# Design review: a minibinder against Arcanobacterium ClpS

The target was ClpS from Arcanobacterium, an adapter protein of the ATP-dependent Clp protease.

Target sequence: MNNQEPETIVSGDVRADVENSALSASGWVTVIHNDPVNLMSYVQWVFESYFGMSPEIARKKMLQVHHRGRSVVAAGGREQMEKDAQAMHGFGLWATIEPEISAP

Starting minibinder, 81 residues: SSPEDKKVARQVLEGIKDDLDVIRQLVKILSNPSTAKVLIDPIANKYGKDSENKERIRRLLADPEGRQLFIDLMKEHLESQ

A model of the two together, with the target as the first chain:
Amino acid sequence: MNNQEPETIVSGDVRADVENSALSASGWVTVIHNDPVNLMSYVQWVFESYFGMSPEIARKKMLQVHHRGRSVVAAGGREQMEKDAQAMHGFGLWATIEPEISAP
Amino acid sequence: SSPEDKKVARQVLEGIKDDLDVIRQLVKILSNPSTAKVLIDPIANKYGKDSENKERIRRLLADPEGRQLFIDLMKEHLESQ
Repeated sequence: MNNQEPETIVSGDVRADVENSALSASGWVTVIHNDPVNLMSYVQWVFESYFGMSPEIARKKMLQVHHRGRSVVAAGGREQMEKDAQAMHGFGLWATIEPEISAP
Repeated sequence: SSPEDKKVARQVLEGIKDDLDVIRQLVKILSNPSTAKVLIDPIANKYGKDSENKERIRRLLADPEGRQLFIDLMKEHLESQ
């Protein structure tokens, strides 16, 4: 017998939103992964153009991809995050979605 | 494609002309009909000067002839570098 929790851990009593940072508790994220084929200026352009990020935010996210291997670029409902990841694949970027960890 | 289409295509190219790596990727993506439409709103939103100009850009890129005109202009720019 398996508990099916697609994104949220329900292994017990988790109330938690004394969460010390963002409280995007309801959904999913889209994550861009580093791919050495894609040049940094192109990745930044995609973030500005598709997500509407300011140049400073887009550069910060691009540098996270380059230096840390990944960056979260969007958060929201699963359907929208899947659409965003599909769009990133259309731009030739390596994208996935995953549940946001915080629960309530 | 119309003279207005050429003007709009050149406007967009002017906005990206110094980013040769971006231009190469846009040529690749726009040339594939199954992926080209992902670019329509992002390009229009980034380079459109107002709502009317954004709509002209969307129409340019949604139309296969207009899209090919923009692709050709980008390729000419790459070759001139």

The site was a mostly helical surface built around the target's aromatic residues Y42, W45, Y50 and F91, together with L39, G90 and the polar pair E48 and S49. The starting binder met it with helices 2 and 3.

All structures and binding effects described here were computed, not measured. Each round made one or two mutations in the working design, meaning the best design up to that point.

## Round 1: I29V/D41E

For binding to the target, I29V/D41E was predicted to be beneficial. In binder helix 2, I29 had rested against target F91, whereas the shorter valine only grazed Y42, G90 and F91. Binder loop residue T35 gained a contact with target G90. Position 41, in helix 3, had no stable target contact as either aspartate or glutamate. Trimming residue 29 may have let the neighbouring loop settle closer, but neither mutation was tested alone. Both were carried forward.

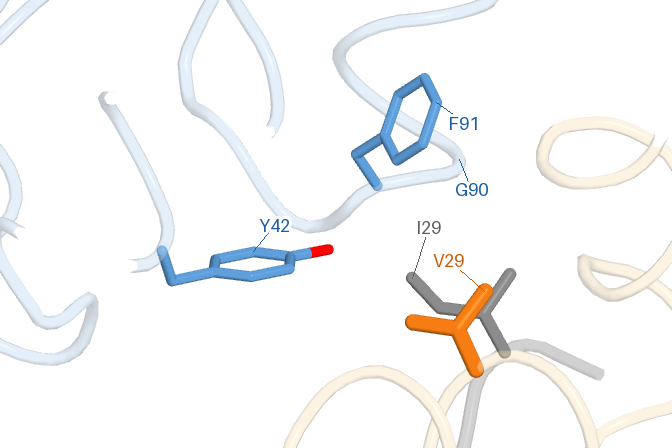
I29V beside target Y42, G90 and F91, with the old side chain in gray, the new one in orange and target residues in blue. Dashes in these pictures mark polar contacts in a single prediction; a bond that most other predictions lack is treated as absent in the text.

## Round 2: Q25L/V29G

Q25L/V29G rendered the binder far less potent in the prediction. In helix 2, Q25 had lain against target Y42 and V29 had lightly touched the surface around F91, but the variant could not be placed reliably. Losing a polar amide and putting flexible glycine into a helix were both plausible costs. The pair was dropped.

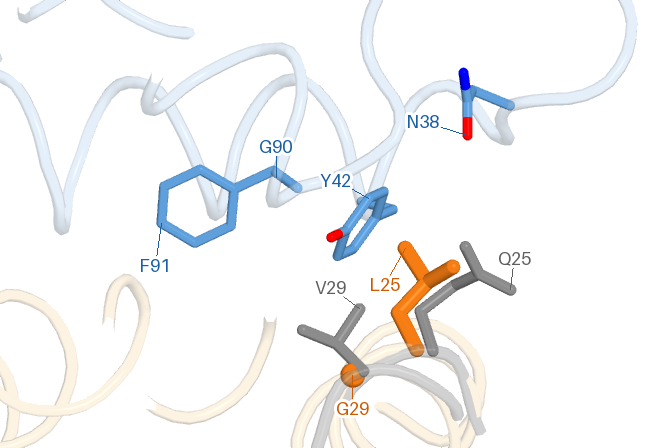
Q25L/V29G overlaid on the earlier design's pose, with target N38, Y42, G90 and F91.

## Round 3: I43M

When I43M was introduced into the working design, modelled binding improved greatly. This helix 3 residue sat against target W45 both before and after, so the gain involved no new partner. Methionine is longer and more flexible than beta-branched isoleucine, and it probably fitted the broad indole ring better; it is also well suited to a helix. As the only mutation, I43M could be credited with the effect, and it was kept.

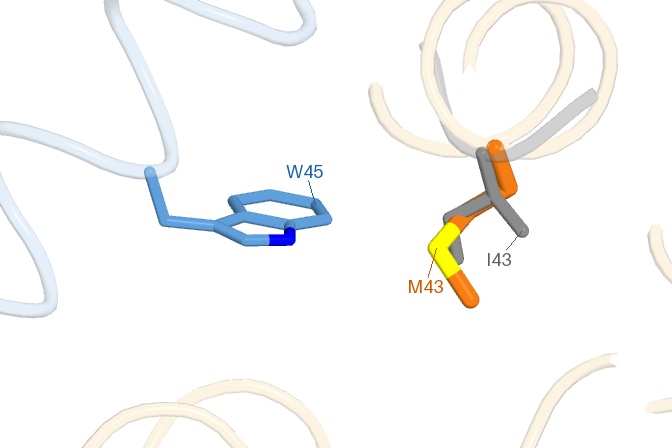
I43M next to target W45.

## Round 4: D19R/V22M

Predicted binding strength for the D19R/V22M variant was far lower than for the working design. Binder loop residue D19 had hydrogen-bonded to target S41; arginine bonded to the S41 backbone and leaned on W45. In helix 2, M22 kept valine's contact with target W45 and added Y42, while binder K46 lost its contact with target S49. The larger side chains may have crowded the area around W45 and disturbed helix 3. Neither was retained.

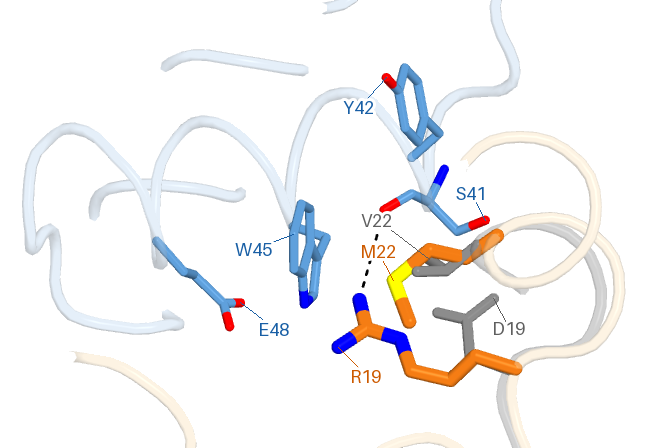
D19R/V22M among target S41, Y42, W45 and E48.

## Round 5: V22I/T35N

V22I/T35N left computed affinity sharply diminished versus the working design. Binder I22 reached target Y42 as well as W45, and loop residue N35 touched target G90 just as threonine had. These contacts did not explain the loss, although an extra methyl group at position 22 could have been awkward in a tight space. The pair was set aside.

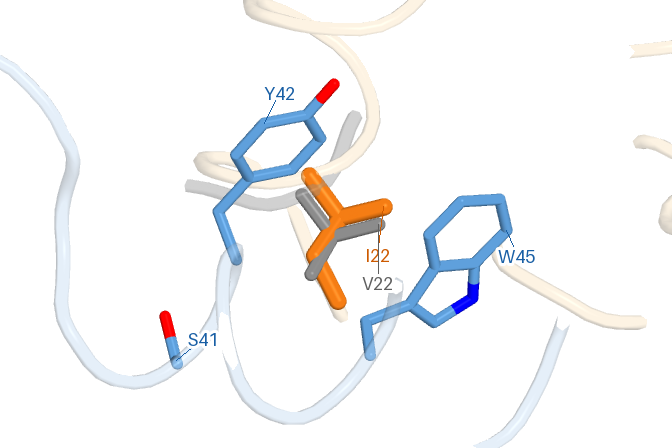
V22I with target S41, Y42 and W45.

## Round 6: Q25K/L26I

For predicted binding, Q25K/L26I was essentially inconsequential. In helix 2, K25 stayed against target Y42 and added a hydrogen bond to target N38, while I26 preserved leucine's contact with W45. Lysine resembles glutamine in having an aliphatic stem and a polar tip, and isoleucine matches leucine in size, which may be why the pair was tolerated. With no clear gain, the working design stayed as it was.

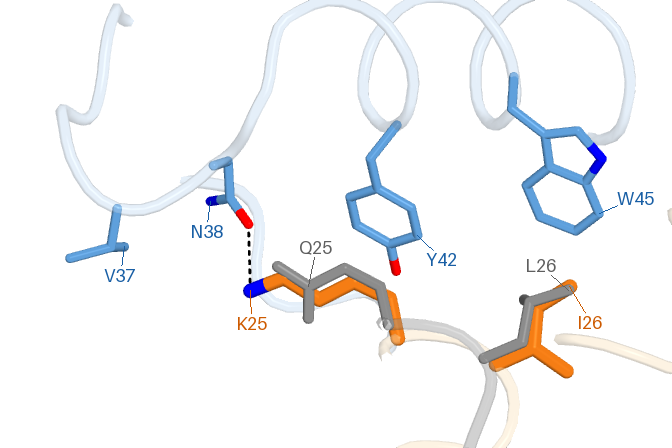
Q25K/L26I near target V37, N38, Y42 and W45.

## Round 7: Q25R/L26A

Q25R/L26A was predicted to make the binder much less potent. The original side chains had covered target Y42 and W45, respectively, and no trustworthy arrangement of the complex emerged without them. Alanine probably left too little hydrophobic surface against W45, though the bulky arginine could also have contributed. The variant was discarded.

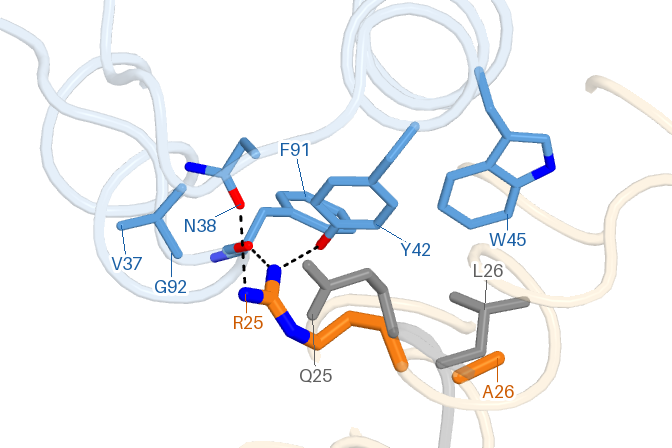
Q25R/L26A superimposed on the earlier design's pose, with target residues including N38, Y42, W45 and F91.

## Round 8: Q25M/T35Q

With Q25M/T35Q in the working design, computed binding was greatly weakened. Binder M25 still met target Y42, and Q35 still met target G90, so the contacts offered no explanation. Position 25 may have needed its polar tip, or the loop may have favored compact threonine, which had also been replaced in round 5. Neither mutation was kept.

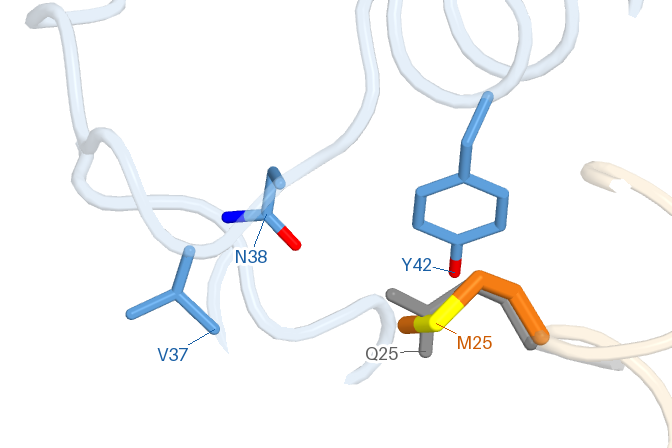
Q25M alongside target V37, N38 and Y42.

## Round 9: L26F

Modelled binding for the L26F variant was weaker than for the working design. Leucine had contacted target W45, and phenylalanine spanned both Y42 and W45. Elsewhere, binder V29 gained contact with target F91 and binder P42 with W45, but binder K46 no longer lay against W45 or S49. The larger ring appeared to redistribute packing across both binder helices at a net cost, so leucine stayed.

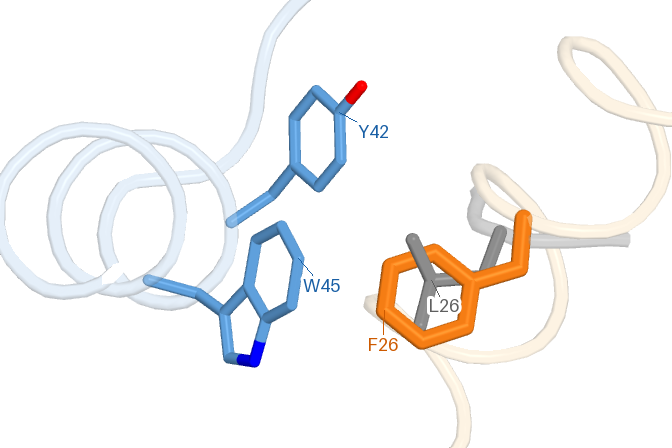
L26F beside target Y42 and W45.

## Round 10: V22I/L39M

Expected affinity after V22I/L39M was far below that of the working design. Binder I22 remained on target W45, and M39 in helix 3 bridged target W45 and F91 as leucine had. The unchanged partners left the cause unclear. A second large loss involving V22I cast suspicion on that mutation, although it was never isolated. The pair was rejected.

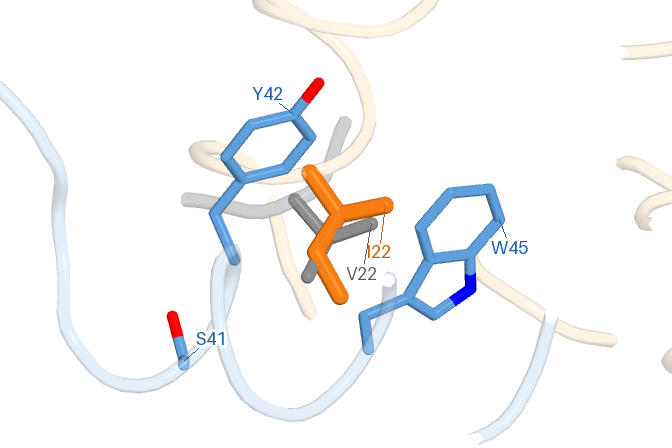
V22I near target S41, Y42 and W45.

## Round 11: D19L/V38I

D19L/V38I made little difference to predicted binding. Leucine at binder position 19 gave up the hydrogen bond to target S41 and only brushed W45. In helix 3, I38 covered target G90 and F91 as valine had. Binder I16 gained contact with target W45, and V22 with target Y42, so added hydrophobic contact may have offset the lost bond. The working design was not changed.

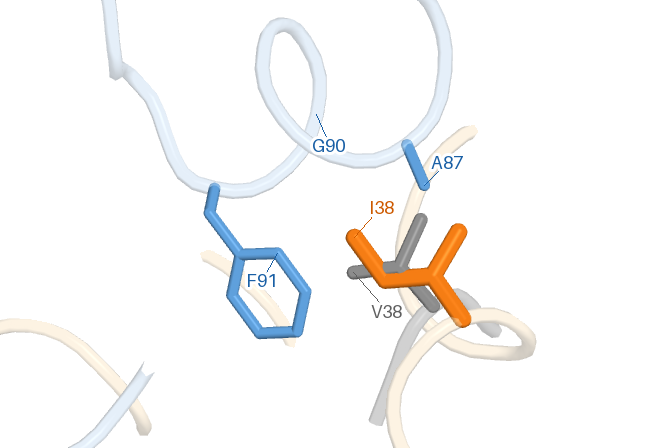
V38I with target A87, G90 and F91.

## Round 12: L39P/Y47E

L39P/Y47E rendered the binder less potent in the model, and it docked in a different pose. Binder L39 had bridged target W45 and F91, whereas proline only skimmed target Q86. Further along helix 3, Y47 had hydrogen-bonded to target W45, and glutamate found no lasting partner. Either change could have loosened the hold on W45 and allowed the shift. This variant was not adopted.

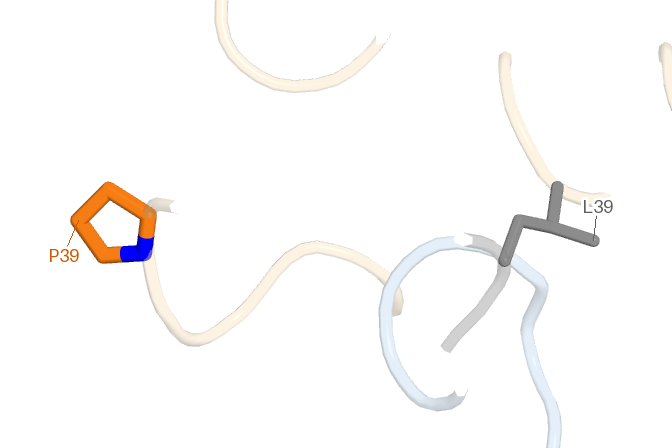
L39P with the old binder laid onto the new pose, where no target residue was near enough to draw.

## Round 13: L39P/K46R

When L39P/K46R was introduced, predicted binding improved. Binder P39 kept contact with target F91 but let go of W45. R46, also in helix 3, left W45 too; it preserved lysine's salt bridge to target E48, lay along both E48 and S49, and added a hydrogen bond to S49. Binder V29 settled against target F91.

Arginine's guanidinium group can engage a carboxylate and a neighbouring hydrogen-bond acceptor together, which plausibly suited this polar patch, but the credit belonged to the pair. Because proline was accommodated here, Y47E became the likelier cause of the loss in round 12. Both L39P and K46R entered the working design.

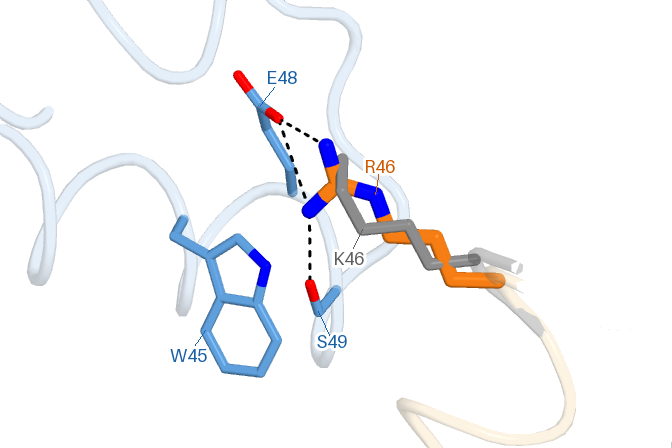
K46R beside target W45, E48 and S49.

## Round 14: V29G/R46L

Computed binding strength for V29G/R46L fell far below that of the working design. Glycine at binder position 29 lost target F91. L46 still touched target S49 but could form neither the hydrogen bond to it nor the salt bridge to E48.

The surrounding contacts also shifted. Binder D21 replaced D19 as the hydrogen-bond partner of target S41, binder Q25 bonded to N38, binder P42 met F91, and binder V38 lost A87. The new contacts apparently could not make up for the missing charge pair and hydrophobic cover, and the mutations were dropped.

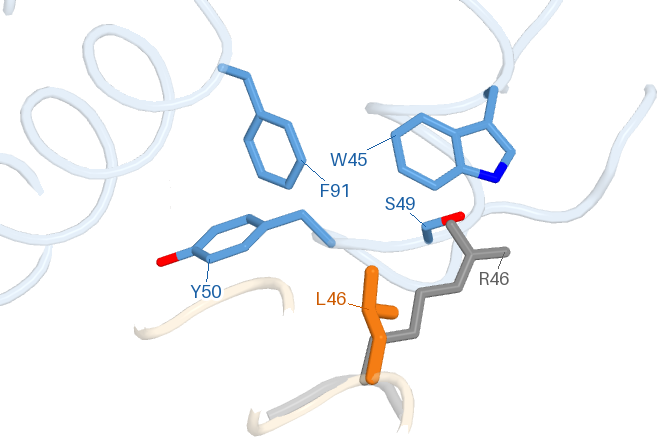
R46L with the old binder laid onto the new pose, showing target W45, S49, Y50 and F91.

## Round 15: L26G/V38I

Predicted affinity with L26G/V38I was severely diminished. Binder L26 had rested on target W45, and V38 on target A87, G90 and F91; the variant had no dependable binding pose. Since V38I had been tolerated in round 11, glycine was the likelier cause, removing a side chain from W45 and perhaps destabilizing helix 2. Neither mutation went forward.

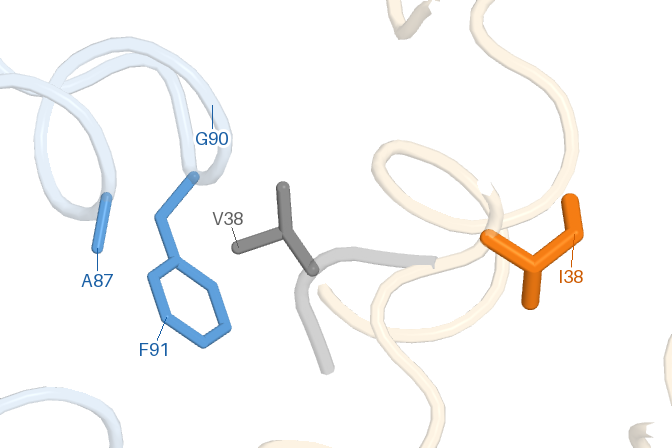
V38I overlaid on the earlier design's pose, near target A87, G90 and F91.

## Round 16: V22Y/V29G

For modelled binding, V22Y/V29G was very harmful. Binder V22 had nestled against target Y42 and W45, and V29 against F91, but the variant's placement was uncertain. Tyrosine was probably too large for position 22, while glycine again removed the side chain at 29. Their effects could not be separated, and both valines stayed.

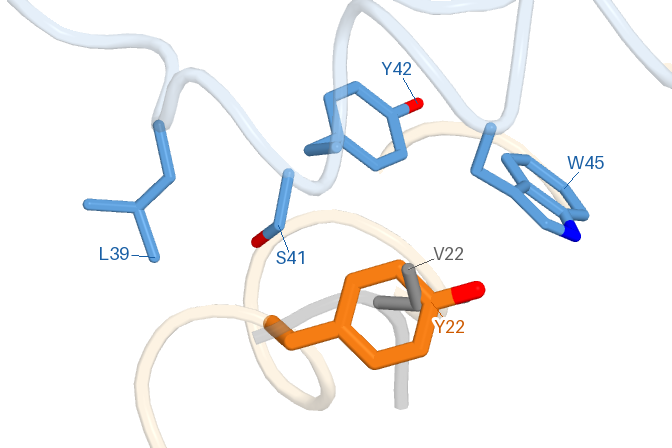
V22Y with target L39, S41, Y42 and W45.

## Round 17: D21L/Q25V

D21L/Q25V was expected to leave the binder far less potent. In helix 2, D21 had contacted target L39 and Q25 had contacted target Y42. Hydrophobic replacements might have seemed a natural match for those partners, yet no convincing complex was obtained. These positions may have been partly exposed to solvent, and valine is also less favorable in a helix than glutamine. The pair was not kept.

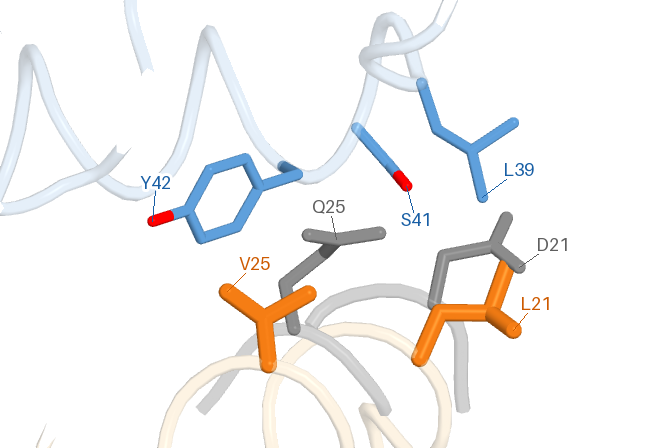
D21L/Q25V with target L39, S41 and Y42.

## The resulting design: I29V/L39P/D41E/I43M/K46R

The best design overall came from round 13 and included the mutations from rounds 1 and 3. Its predicted binding was far better than that of the starting binder, and its interface was modelled with confidence.

Final sequence: SSPEDKKVARQVLEGIKDDLDVIRQLVKVLSNPSTAKVPIEPMANRYGKDSENKERIRRLLADPEGRQLFIDLMKEHLESQ

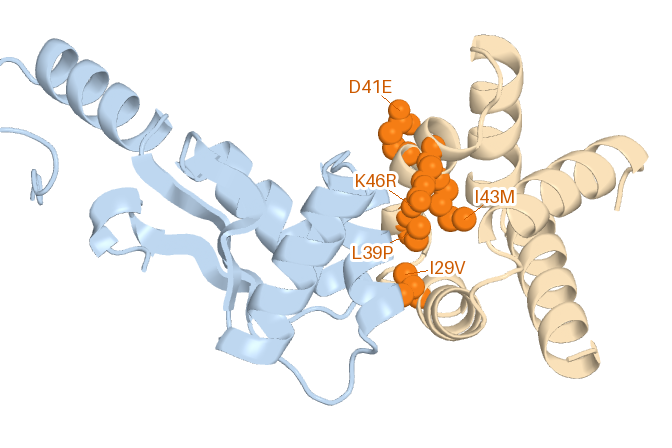
The whole final complex, with the target in pale blue, the binder in pale orange and side chains that differ from the start as orange spheres.

## What the predictions favored

The predictions favored a closely fitted hydrophobic surround for target W45, supplied by binder V22, L26 and M43, with a hydrogen bond from Y47. Flexible methionine at 43 was the only gain traced to a single mutation. Position 26 suited a medium-sized aliphatic residue, and position 22 appeared to need small valine, since every variant with a larger residue there fared far worse, though each carried a second mutation.

Around target A87, G90 and F91, the favored binder residues were compact: V29, T35, V38 and P39, with P42 nearby on target S49 and Y50. Target E48 and S49 were best served by a positively charged hydrogen-bond donor at binder position 46, arginine in the best design. Facing target L39 and Y42, the predictions favored keeping binder D21 and Q25, with lysine tolerated at 25 in one pair. The hydrogen bond from binder D19 to target S41 seemed replaceable.

The predictions argued against glycine at binder positions 26 or 29, alanine or phenylalanine at 26, extra bulk at 22, hydrophobic replacements at 21, 25 or 46, and replacing T35 or Y47. Apart from L26F, these cautions rested on paired mutations. Several weaker variants gained contacts, so side-chain fit appeared to matter more for predicted binding than simply touching more of the target.